User: The target is a DUF4189 domain-containing protein from Lysobacter enzymogenes.

Target sequence: MQRGNGWQGCAERPEAATVYYDRWGAIATDESNGAFGAAEWFARKDNAERKALKECRKNRGIDCAIKFTYTNECVSVITGARMNYFQSSVSDQAAISHGLRRCQEDDSDCKVFYVGCSLPRKGI

Starting minibinder: SDEEEDEAFAFVEQVASHSPRAEEVLRRAMARGGVRAVARDPEAMEVLAEFVRANPGYADDFADFLRVLFGLN

The two are predicted to dock like this:
Amino acid sequence: MQRGNGWQGCAERPEAATVYYDRWGAIATDESNGAFGAAEWFARKDNAERKALKECRKNRGIDCAIKFTYTNECVSVITGARMNYFQSSVSDQAAISHGLRRCQEDDSDCKVFYVGCSLPRKGI
Amino acid sequence: SDEEEDEAFAFVEQVASHSPRAEEVLRRAMARGGVRAVARDPEAMEVLAEFVRANPGYADDFADFLRVLFGLN
């Protein structure tokens, strides 16, 4: 038998695996003027980052840089009085609630600036 | 190019995430031949157009999608 020594018992068959494919997102900012760009649902990380930079430049960014790159999750950007809070999670609601909690613990005037998701998809 | 096709793919996935109907129509079309099959499927194209009408900020993404899949020569 195919298991090396010819043994073939009544072993359990493995269940068929569901195949999910990664999805990438990215956030780019120009810290000098506040320009912002984002990308979601990309199959490749480098393409997500290029799109985020392109969007940042379209929004008047001059010196855009990648701030946050993520895969198979959602991300929130919360603005507080002192700083911005980037939080990832398995859902948009969780990313928002966790980001707000972090901001409220250490900061004030907490507001949701952005939320986006790039979640795994079944293969076709 | 790979980048242009991935951008077109990402736009379709964005619309598919919008509603269960959009996901069903777009996923079925993609099963026949990826994003290129979406461009040839009238119901899929209507779903994309409806999304852009409701979300005008995606007009540039839709224009890029059309350029990539219909103007590759």
């Amino acid at each position: 038998m195919q298991r090396g020594n010819g043994w073939q018992g009544c072993a359990e068959r493995p269940e068929a695996a569901t195949v999910y494919y990664d999805r990438w997102g990215a956030i780019a900012t120009d810290e000098s003027n506040g320009a912002f760009g984002a990308a979601e649902w990309f199959a490749r990380k480098d393409n997500a980052e290029r799109k985020a930079l392109k969007e940042c430049r379209k929004n008047r960014g001059i010196d855009c840089a990648i701030k946050f790159t993520y895969t198979n999750e959602c991300v929130s950007v919360i603005t507080g009085a002192r700083m911005n809070y980037f939080q990832s999670s398995v859902s948009d609601q969780a990313a928002i609630s966790h980001g707000l909690r972090r901001c409220q613990e250490d900061d004030s005037d907490c507001k949701v600036f952005y939320v986006g998701c790039s979640l795994p998809r079944k293969g076709i | 190019s790979d980048e242009e096709e991935d951008e077109a793919f990402a736009f379709v996935e964005q619309v598919a995430s919008h509603s269960p109907r959009a996901e069903e129509v777009l996923r079925r079309a993609m099963a026949r031949g990826g994003v290129r099959a979406v461009a040839r499927d009238p119901e899929a194209m209507e779903v994309l157009a409806e999304f852009v009408r409701a979300n005008p900020g995606y007009a540039d993404d839709f224009a890029d999608f059309l350029r990539v899949l219909f103007g590759l020569n």

Every structure here, and every gain, loss or neutral effect, is computed rather than measured.

What happens with Ala10→Gly in the binder's first helix?

Expert: Ala10 rests against the target's Trp41 and Phe42. The change is expected to reduce affinity greatly, and the mutant has no reliable binding pose. Glycine probably costs both a small hydrophobic contact and some helix stability.

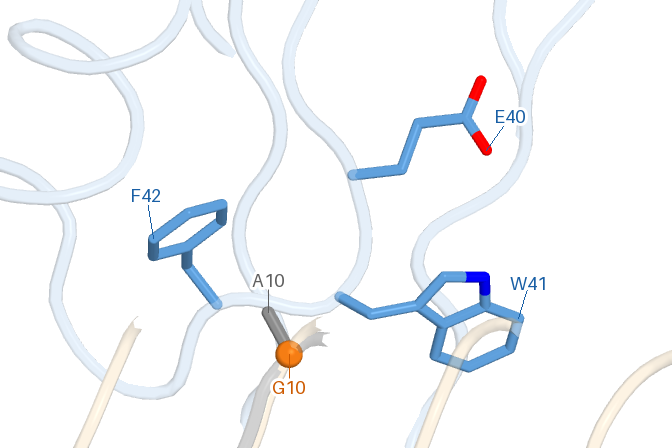
Ala10→Gly laid onto the earlier pose, with the old side chain gray, the new residue orange and the target's Glu40, Trp41 and Phe42 blue. Here and below, any dashes link polar atoms that lie close in one sampled model; the text follows the consensus of the predictions, so the two can differ.

User: What about Ala10→Pro, against the same two rings?

Expert: This is a far poorer predicted binder than the starting design, with an uncertain placement on the target. Proline lacks the backbone NH for a helical hydrogen bond, so it may distort helix 1.

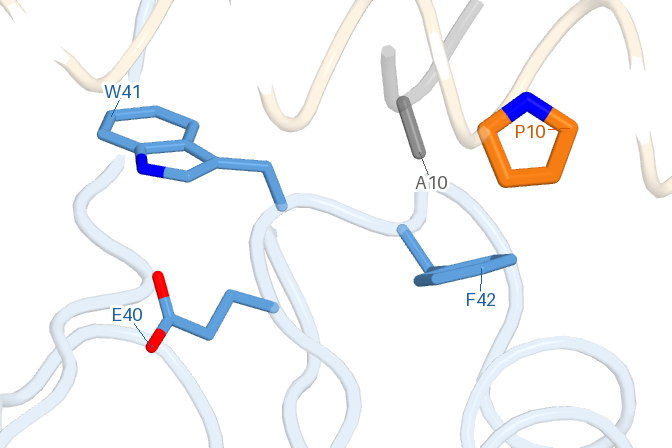
Ala10→Pro beside the target's Glu40, Trp41 and Phe42.

User: And Ala10→Leu, with a larger hydrophobic side chain?

Expert: A large reduction in affinity is expected, and no dependable pose emerges. Leucine suits helices, so the likely trouble is too little room beside the target's rings.

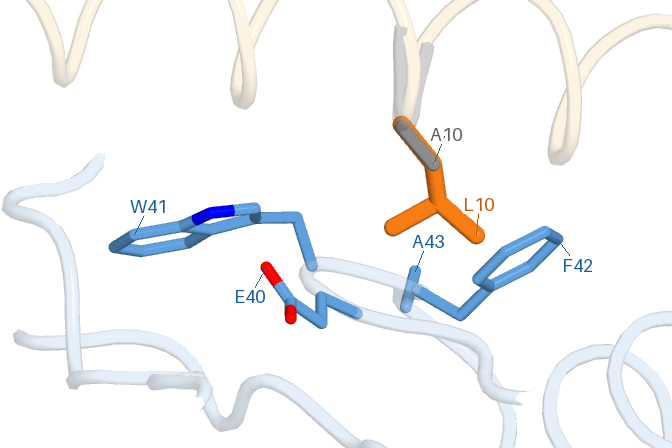
Ala10→Leu overlaid on the earlier pose, with the target's Glu40, Trp41, Phe42 and Ala43.

User: How does Asp6→Glu fare, a turn earlier in helix 1?

Expert: Asp6 touches the target's Phe42, Ala43 and Asn47, and hydrogen-bonds to Asn47 and the backbone of Ala43 and Arg44. The mutant is a much poorer predicted binder and cannot be placed with confidence. The extra methylene may make that network harder to form in this particular design, though there are no contacts to confirm it.

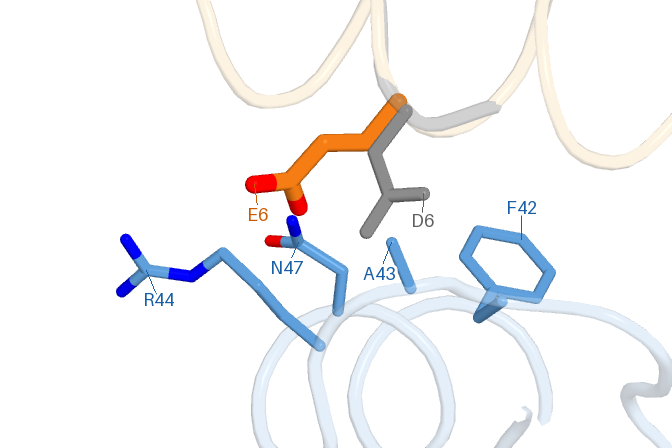
Asp6→Glu superimposed on the earlier pose, with the target's Phe42, Ala43, Arg44 and Asn47.

User: What does Gln14→Lys do?

Expert: Gln14, further along helix 1, lies against the target's Trp41. The change is expected to enhance affinity, making this mutant the best design so far. Lysine keeps the Trp41 contact and adds a salt bridge to the target's Glu40. It probably suits the spot because its hydrocarbon stem can cover the ring while its charged tip reaches the acid.

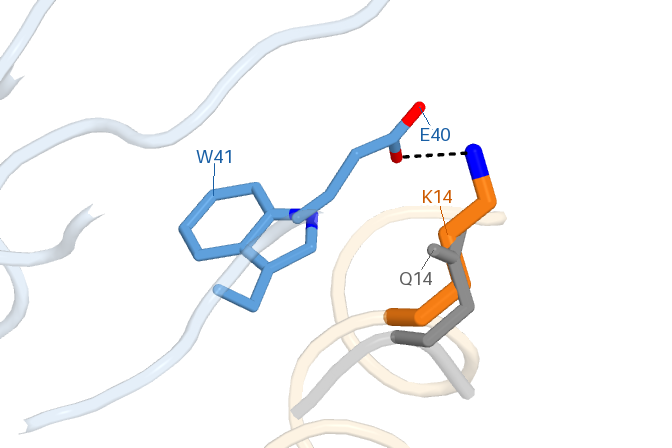
Gln14→Lys with the target's Glu40 and Trp41.

User: With Lys14 carried forward, what about Ala31→Met in helix 2?

Expert: Ala31 only grazes the target's Ile124. Predicted affinity is about the same, so the change is not kept. Methionine makes fuller contact with Ile124. Elsewhere, binder Glu13 settles against the target's Arg121, and binder Arg27 hydrogen-bonds to the target's backbone at Lys122, but these additions bring no evident benefit.

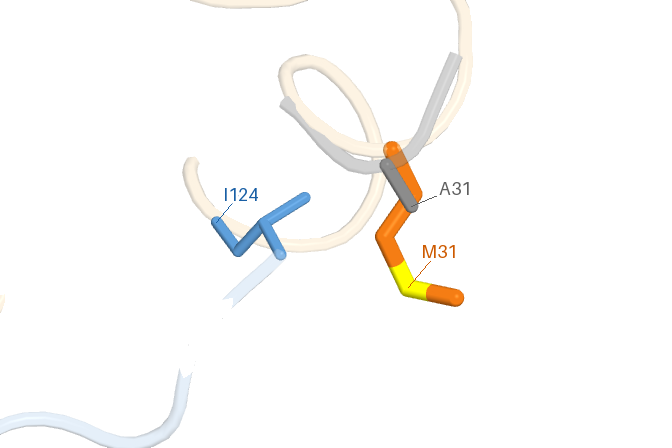
Ala31→Met next to the target's Ile124.

User: What follows from Asp61→Glu in helix 5?

Expert: Asp61 forms a salt bridge with the target's Lys51, close to the like charge of its Glu55. This mutant is a poorer predicted binder than the best design so far. Glu61 merely brushes Lys51, suggesting that it keeps a negative charge in the region without the geometry to pair it.

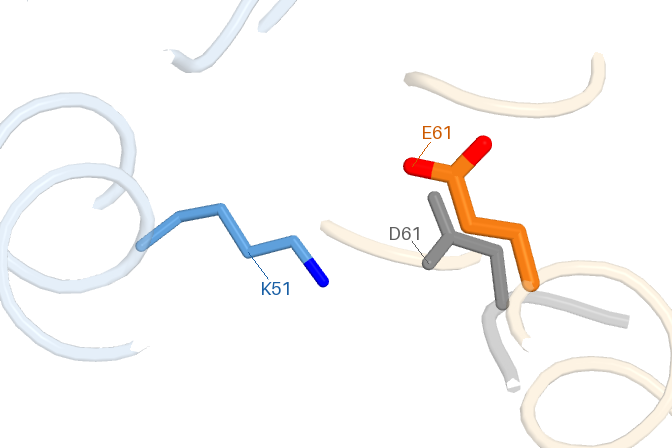
Asp61→Glu near the target's Lys51.

User: And Glu23→Phe in helix 2?

Expert: Binder Glu23 makes a salt bridge with the target's Arg121. Expected affinity hardly moves, and Glu23 stays. The phenyl ring lies against Arg121, perhaps making up for the lost charge pair. The extra contacts of binder Glu13 and Arg27 seen with Met31 also appear.

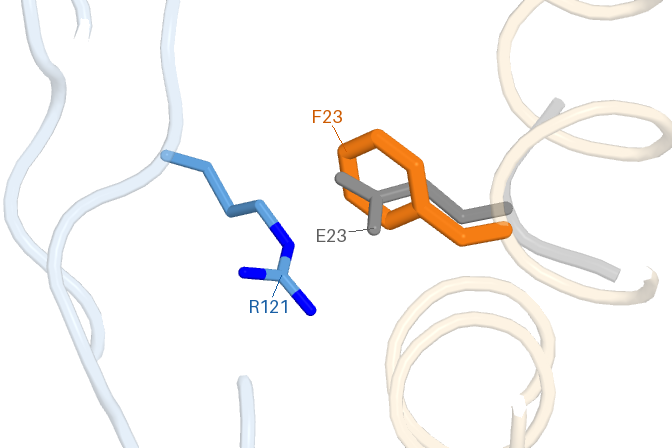
Glu23→Phe beside the target's Arg121.

User: What if Glu23→Trp replaces that salt bridge?

Expert: That is expected to reduce affinity. Tryptophan scarcely contacts the target's Arg121, although the backbone of binder Glu13 gains a hydrogen bond to that arginine. The bulkier ring seems to give up the salt bridge without the packing that phenylalanine offers in return.

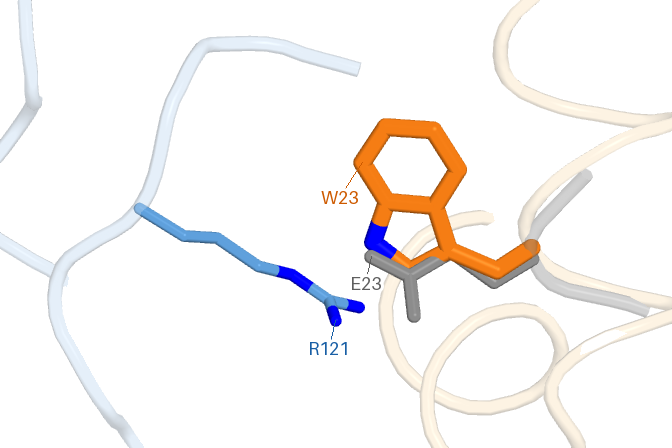
Glu23→Trp with the target's Arg121.

User: How does Asp6→Glu behave now that the binder carries Lys14?

Expert: Asp6 still contacts the target's Phe42 to Arg44 stretch and Asn47. This time predicted affinity is essentially unchanged, and Asp6 is retained. Glutamate preserves the hydrogen bonds and also leans on Arg44. Binder Glu3 loses its packing against the target's Asn47, while the extra Glu13 and Arg27 contacts recur.

Lys14 is the only difference from the earlier Glu6 mutant, so it may steady the interface enough to accommodate the longer acid.

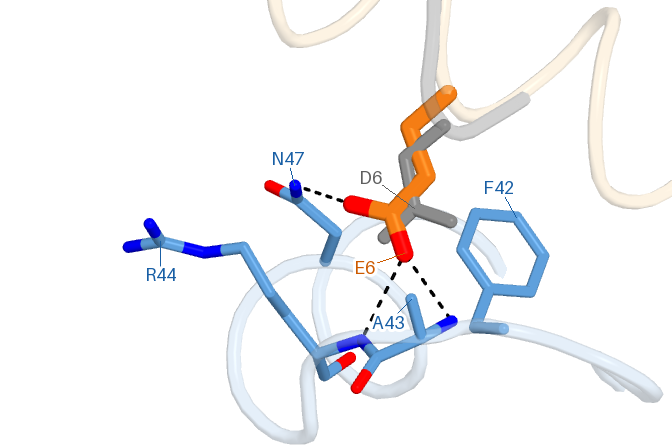
Asp6→Glu among the target's Phe42, Ala43, Arg44 and Asn47.

User: What about Ala10→Phe, where alanine meets the target's Trp41 and Phe42?

Expert: The mutant is a far poorer predicted binder, without a trustworthy pose. Aromatic rings often pair well, but there is probably no space for another one here.

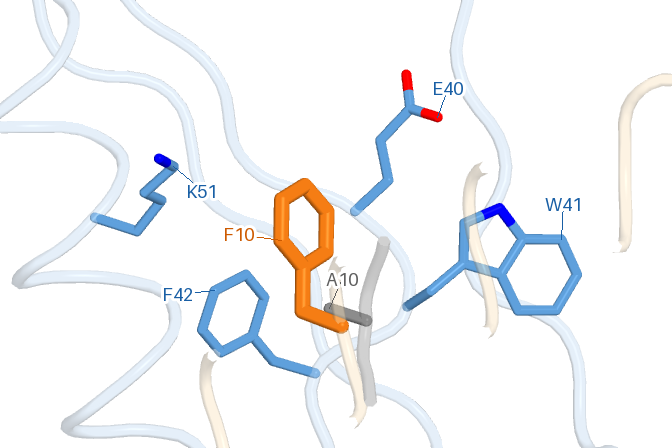
Ala10→Phe with the target's Glu40, Trp41, Phe42 and Lys51.

User: What is the effect of Glu13→Leu in helix 1?

Expert: Glu13 forms salt bridges with the target's Arg23 and Arg121 and touches its Trp41. Leucine is expected to enhance affinity, and it joins Lys14 in the best design so far. It packs against all three of those residues, and binder Arg27 gains its hydrogen bond to the target's Lys122 backbone. Covering the tryptophan and the arginines' hydrocarbon stems may be worth more than the salt bridges, whose charges are costly to strip of water.

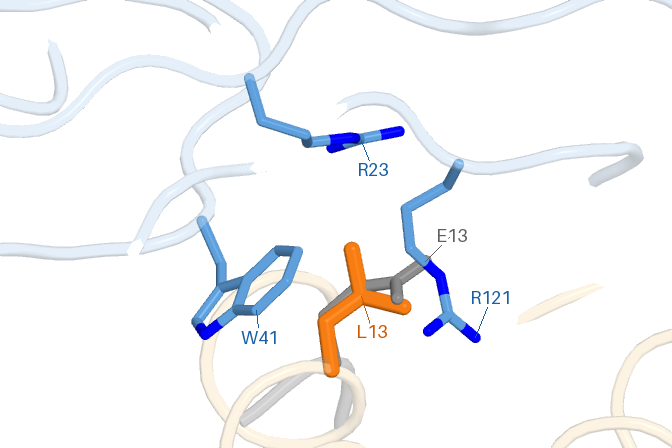
Glu13→Leu amid the target's Arg23, Trp41 and Arg121.

User: On that design, what does Arg27→Glu do in helix 2?

Expert: Arg27 bonds to the target's Lys122 backbone but sits near its positive Arg121. Reversing the charge leaves predicted affinity about level, so Arg27 remains. Glu27 trades the hydrogen bond for a salt bridge with Arg121, and binder Asp2 pairs with the target's Arg44. The gains and losses may roughly cancel.

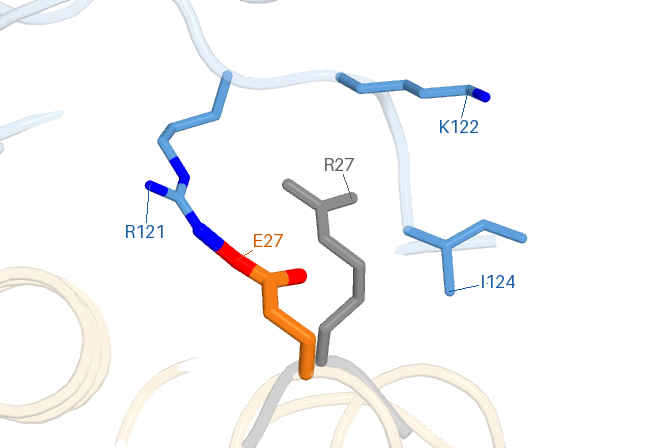
Arg27→Glu near the target's Arg121, Lys122 and Ile124.

User: And Ala10→Met, placing a flexible chain at the contact with the target's Trp41 and Phe42?

Expert: It is expected to reduce affinity sharply, and no convincing pose is found. Flexibility apparently cannot make up for size at this position.

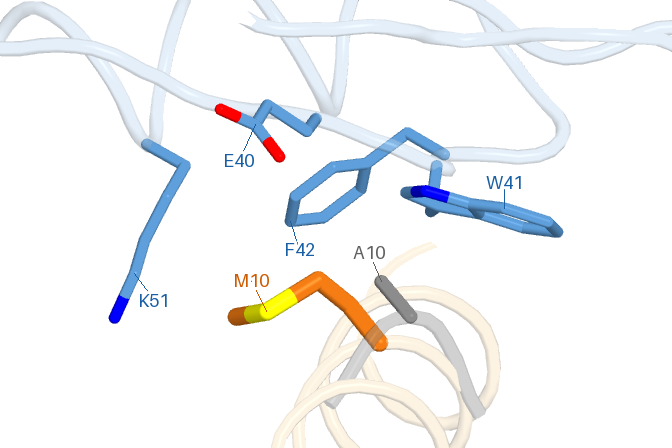
Ala10→Met beside the target's Glu40, Trp41, Phe42 and Lys51.

User: How does Met30→Phe in helix 2 compare?

Expert: In the best design so far, Met30 only skims the target's Ile124. The mutant is a comparable predicted binder and is not adopted. Phenylalanine rests more fully on Ile124, and binder Asp2 again pairs with the target's Arg44. As with Met31, more contact at Ile124 seems to count for little.

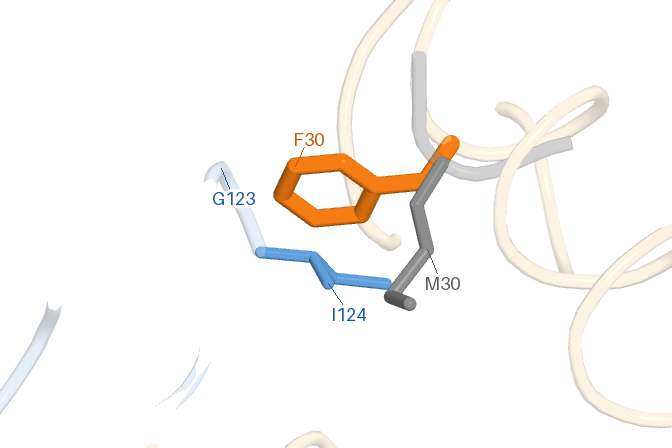
Met30→Phe with the target's Gly123 and Ile124.

User: What about Ala54→Arg in helix 4?

Expert: Ala54 has no consistent contact with the target. The predicted effect is neutral, and alanine stays. Arginine finds no lasting partner either, probably because it lies outside the interface. Elsewhere, binder Asp2 gains the salt bridge to the target's Arg44, while binder Leu13 loses contact with the target's Arg121.

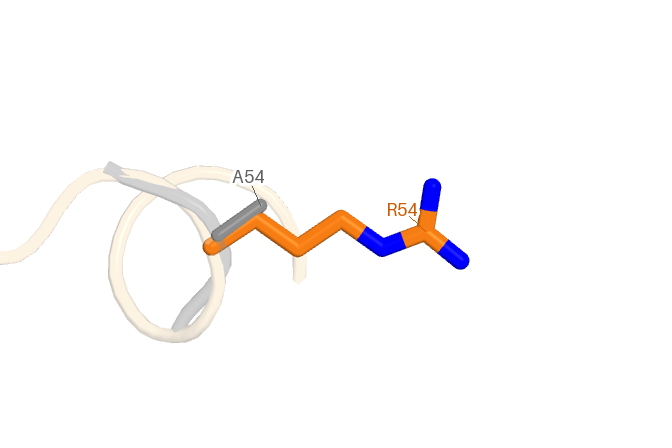
Ala54→Arg, with no target residue near enough to draw.

User: What happens with Asp6→Tyr?

Expert: Asp6 holds its hydrogen bonds to the target's Ala43, Arg44 and Asn47. Tyrosine makes a much poorer predicted binder, with no well-defined pose. A large ring presumably cannot reproduce the bonding of a compact carboxylate.

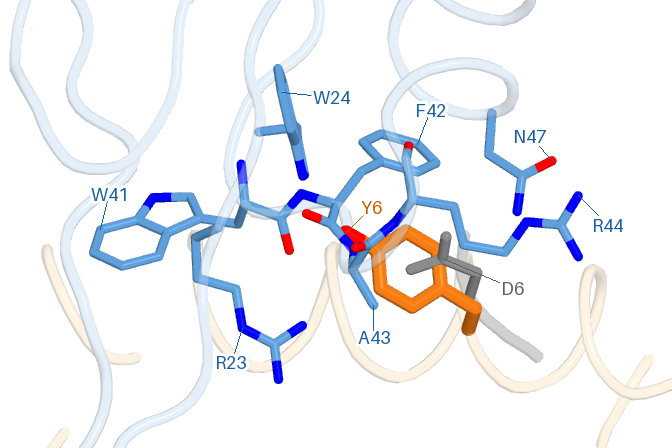
Asp6→Tyr laid onto the earlier pose, with target residues including Phe42, Ala43, Arg44 and Asn47.

User: And Asp6→Arg, in that same network?

Expert: A steep reduction in affinity is expected, and the placement is again uncertain. The target's backbone NH groups probably need an acceptor, whereas arginine is a donor and also brings positive charge toward the target's Arg44.

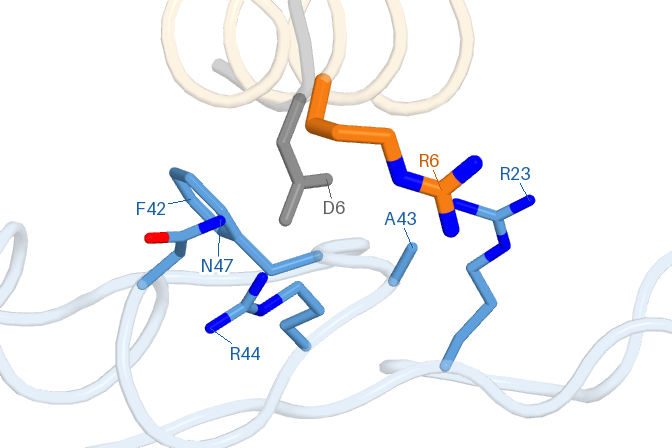
Asp6→Arg overlaid on the earlier pose, with the target's Arg23, Phe42, Ala43, Arg44 and Asn47.

User: What does Asp61→Trp do?

Expert: Asp61 still pairs with the target's Lys51, near its Glu55. Predicted affinity stays much the same, so the change is left out. Tryptophan lies against the target's Phe42, Lys51 and Glu55, while binder Glu7 loses its salt bridge to the target's Lys54. New packing and relief of repulsion may offset the lost charge pairs, a compensation that Glu61 lacks.

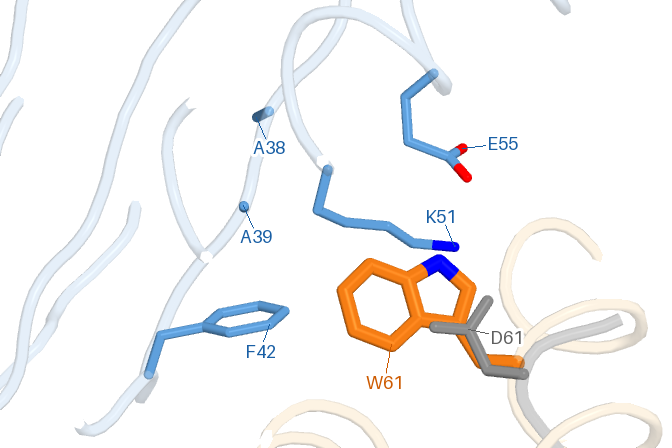
Asp61→Trp with target residues including Phe42, Lys51 and Glu55.

User: Which design is best overall, and what does this target want from a binder?

Expert: The best design combines Gln14→Lys and Glu13→Leu. It is a far better predicted binder than the starting design, and its interface is modelled with confidence.

Final sequence: SDEEEDEAFAFVLKVASHSPRAEEVLRRAMARGGVRAVARDPEAMEVLAEFVRANPGYADDFADFLRVLFGLN

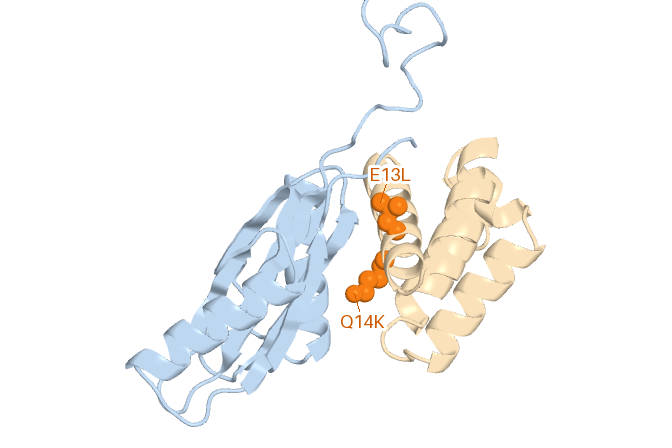
The whole final complex, with the target pale blue, the binder pale orange and the changed side chains, Leu13 and Lys14, as orange spheres.

The predictions favor a binder whose first helix lies closely along the target's Glu40 to Arg44 stretch. Binder position 10 calls for alanine against the target's Trp41 and Phe42. Position 6 calls for a carboxylate that bonds to the target's loop backbone and Asn47. Aspartate is the safer choice, since glutamate is tolerated only in the design carrying Lys14.

The predicted gains lie around the target's Trp41: a hydrophobic leucine at binder position 13, and a lysine at 14 that also reaches the target's Glu40. Around this core, binder Glu3, Glu7, Asp60 and Asp61 pair with the basic residues of a target helix, namely Arg50, Lys51, Lys54 and Lys58, though only Asp61 is tested by a change.

The predictions argue against glycine, proline or bulky residues at binder position 10, and against tyrosine or arginine at 6. They also disfavor giving up a salt bridge without packing to replace it, as with Trp23 and Glu61. Extra contact with the target's Ile124, charge reversal at binder position 27 and arginine at 54 bring no clear predicted gain.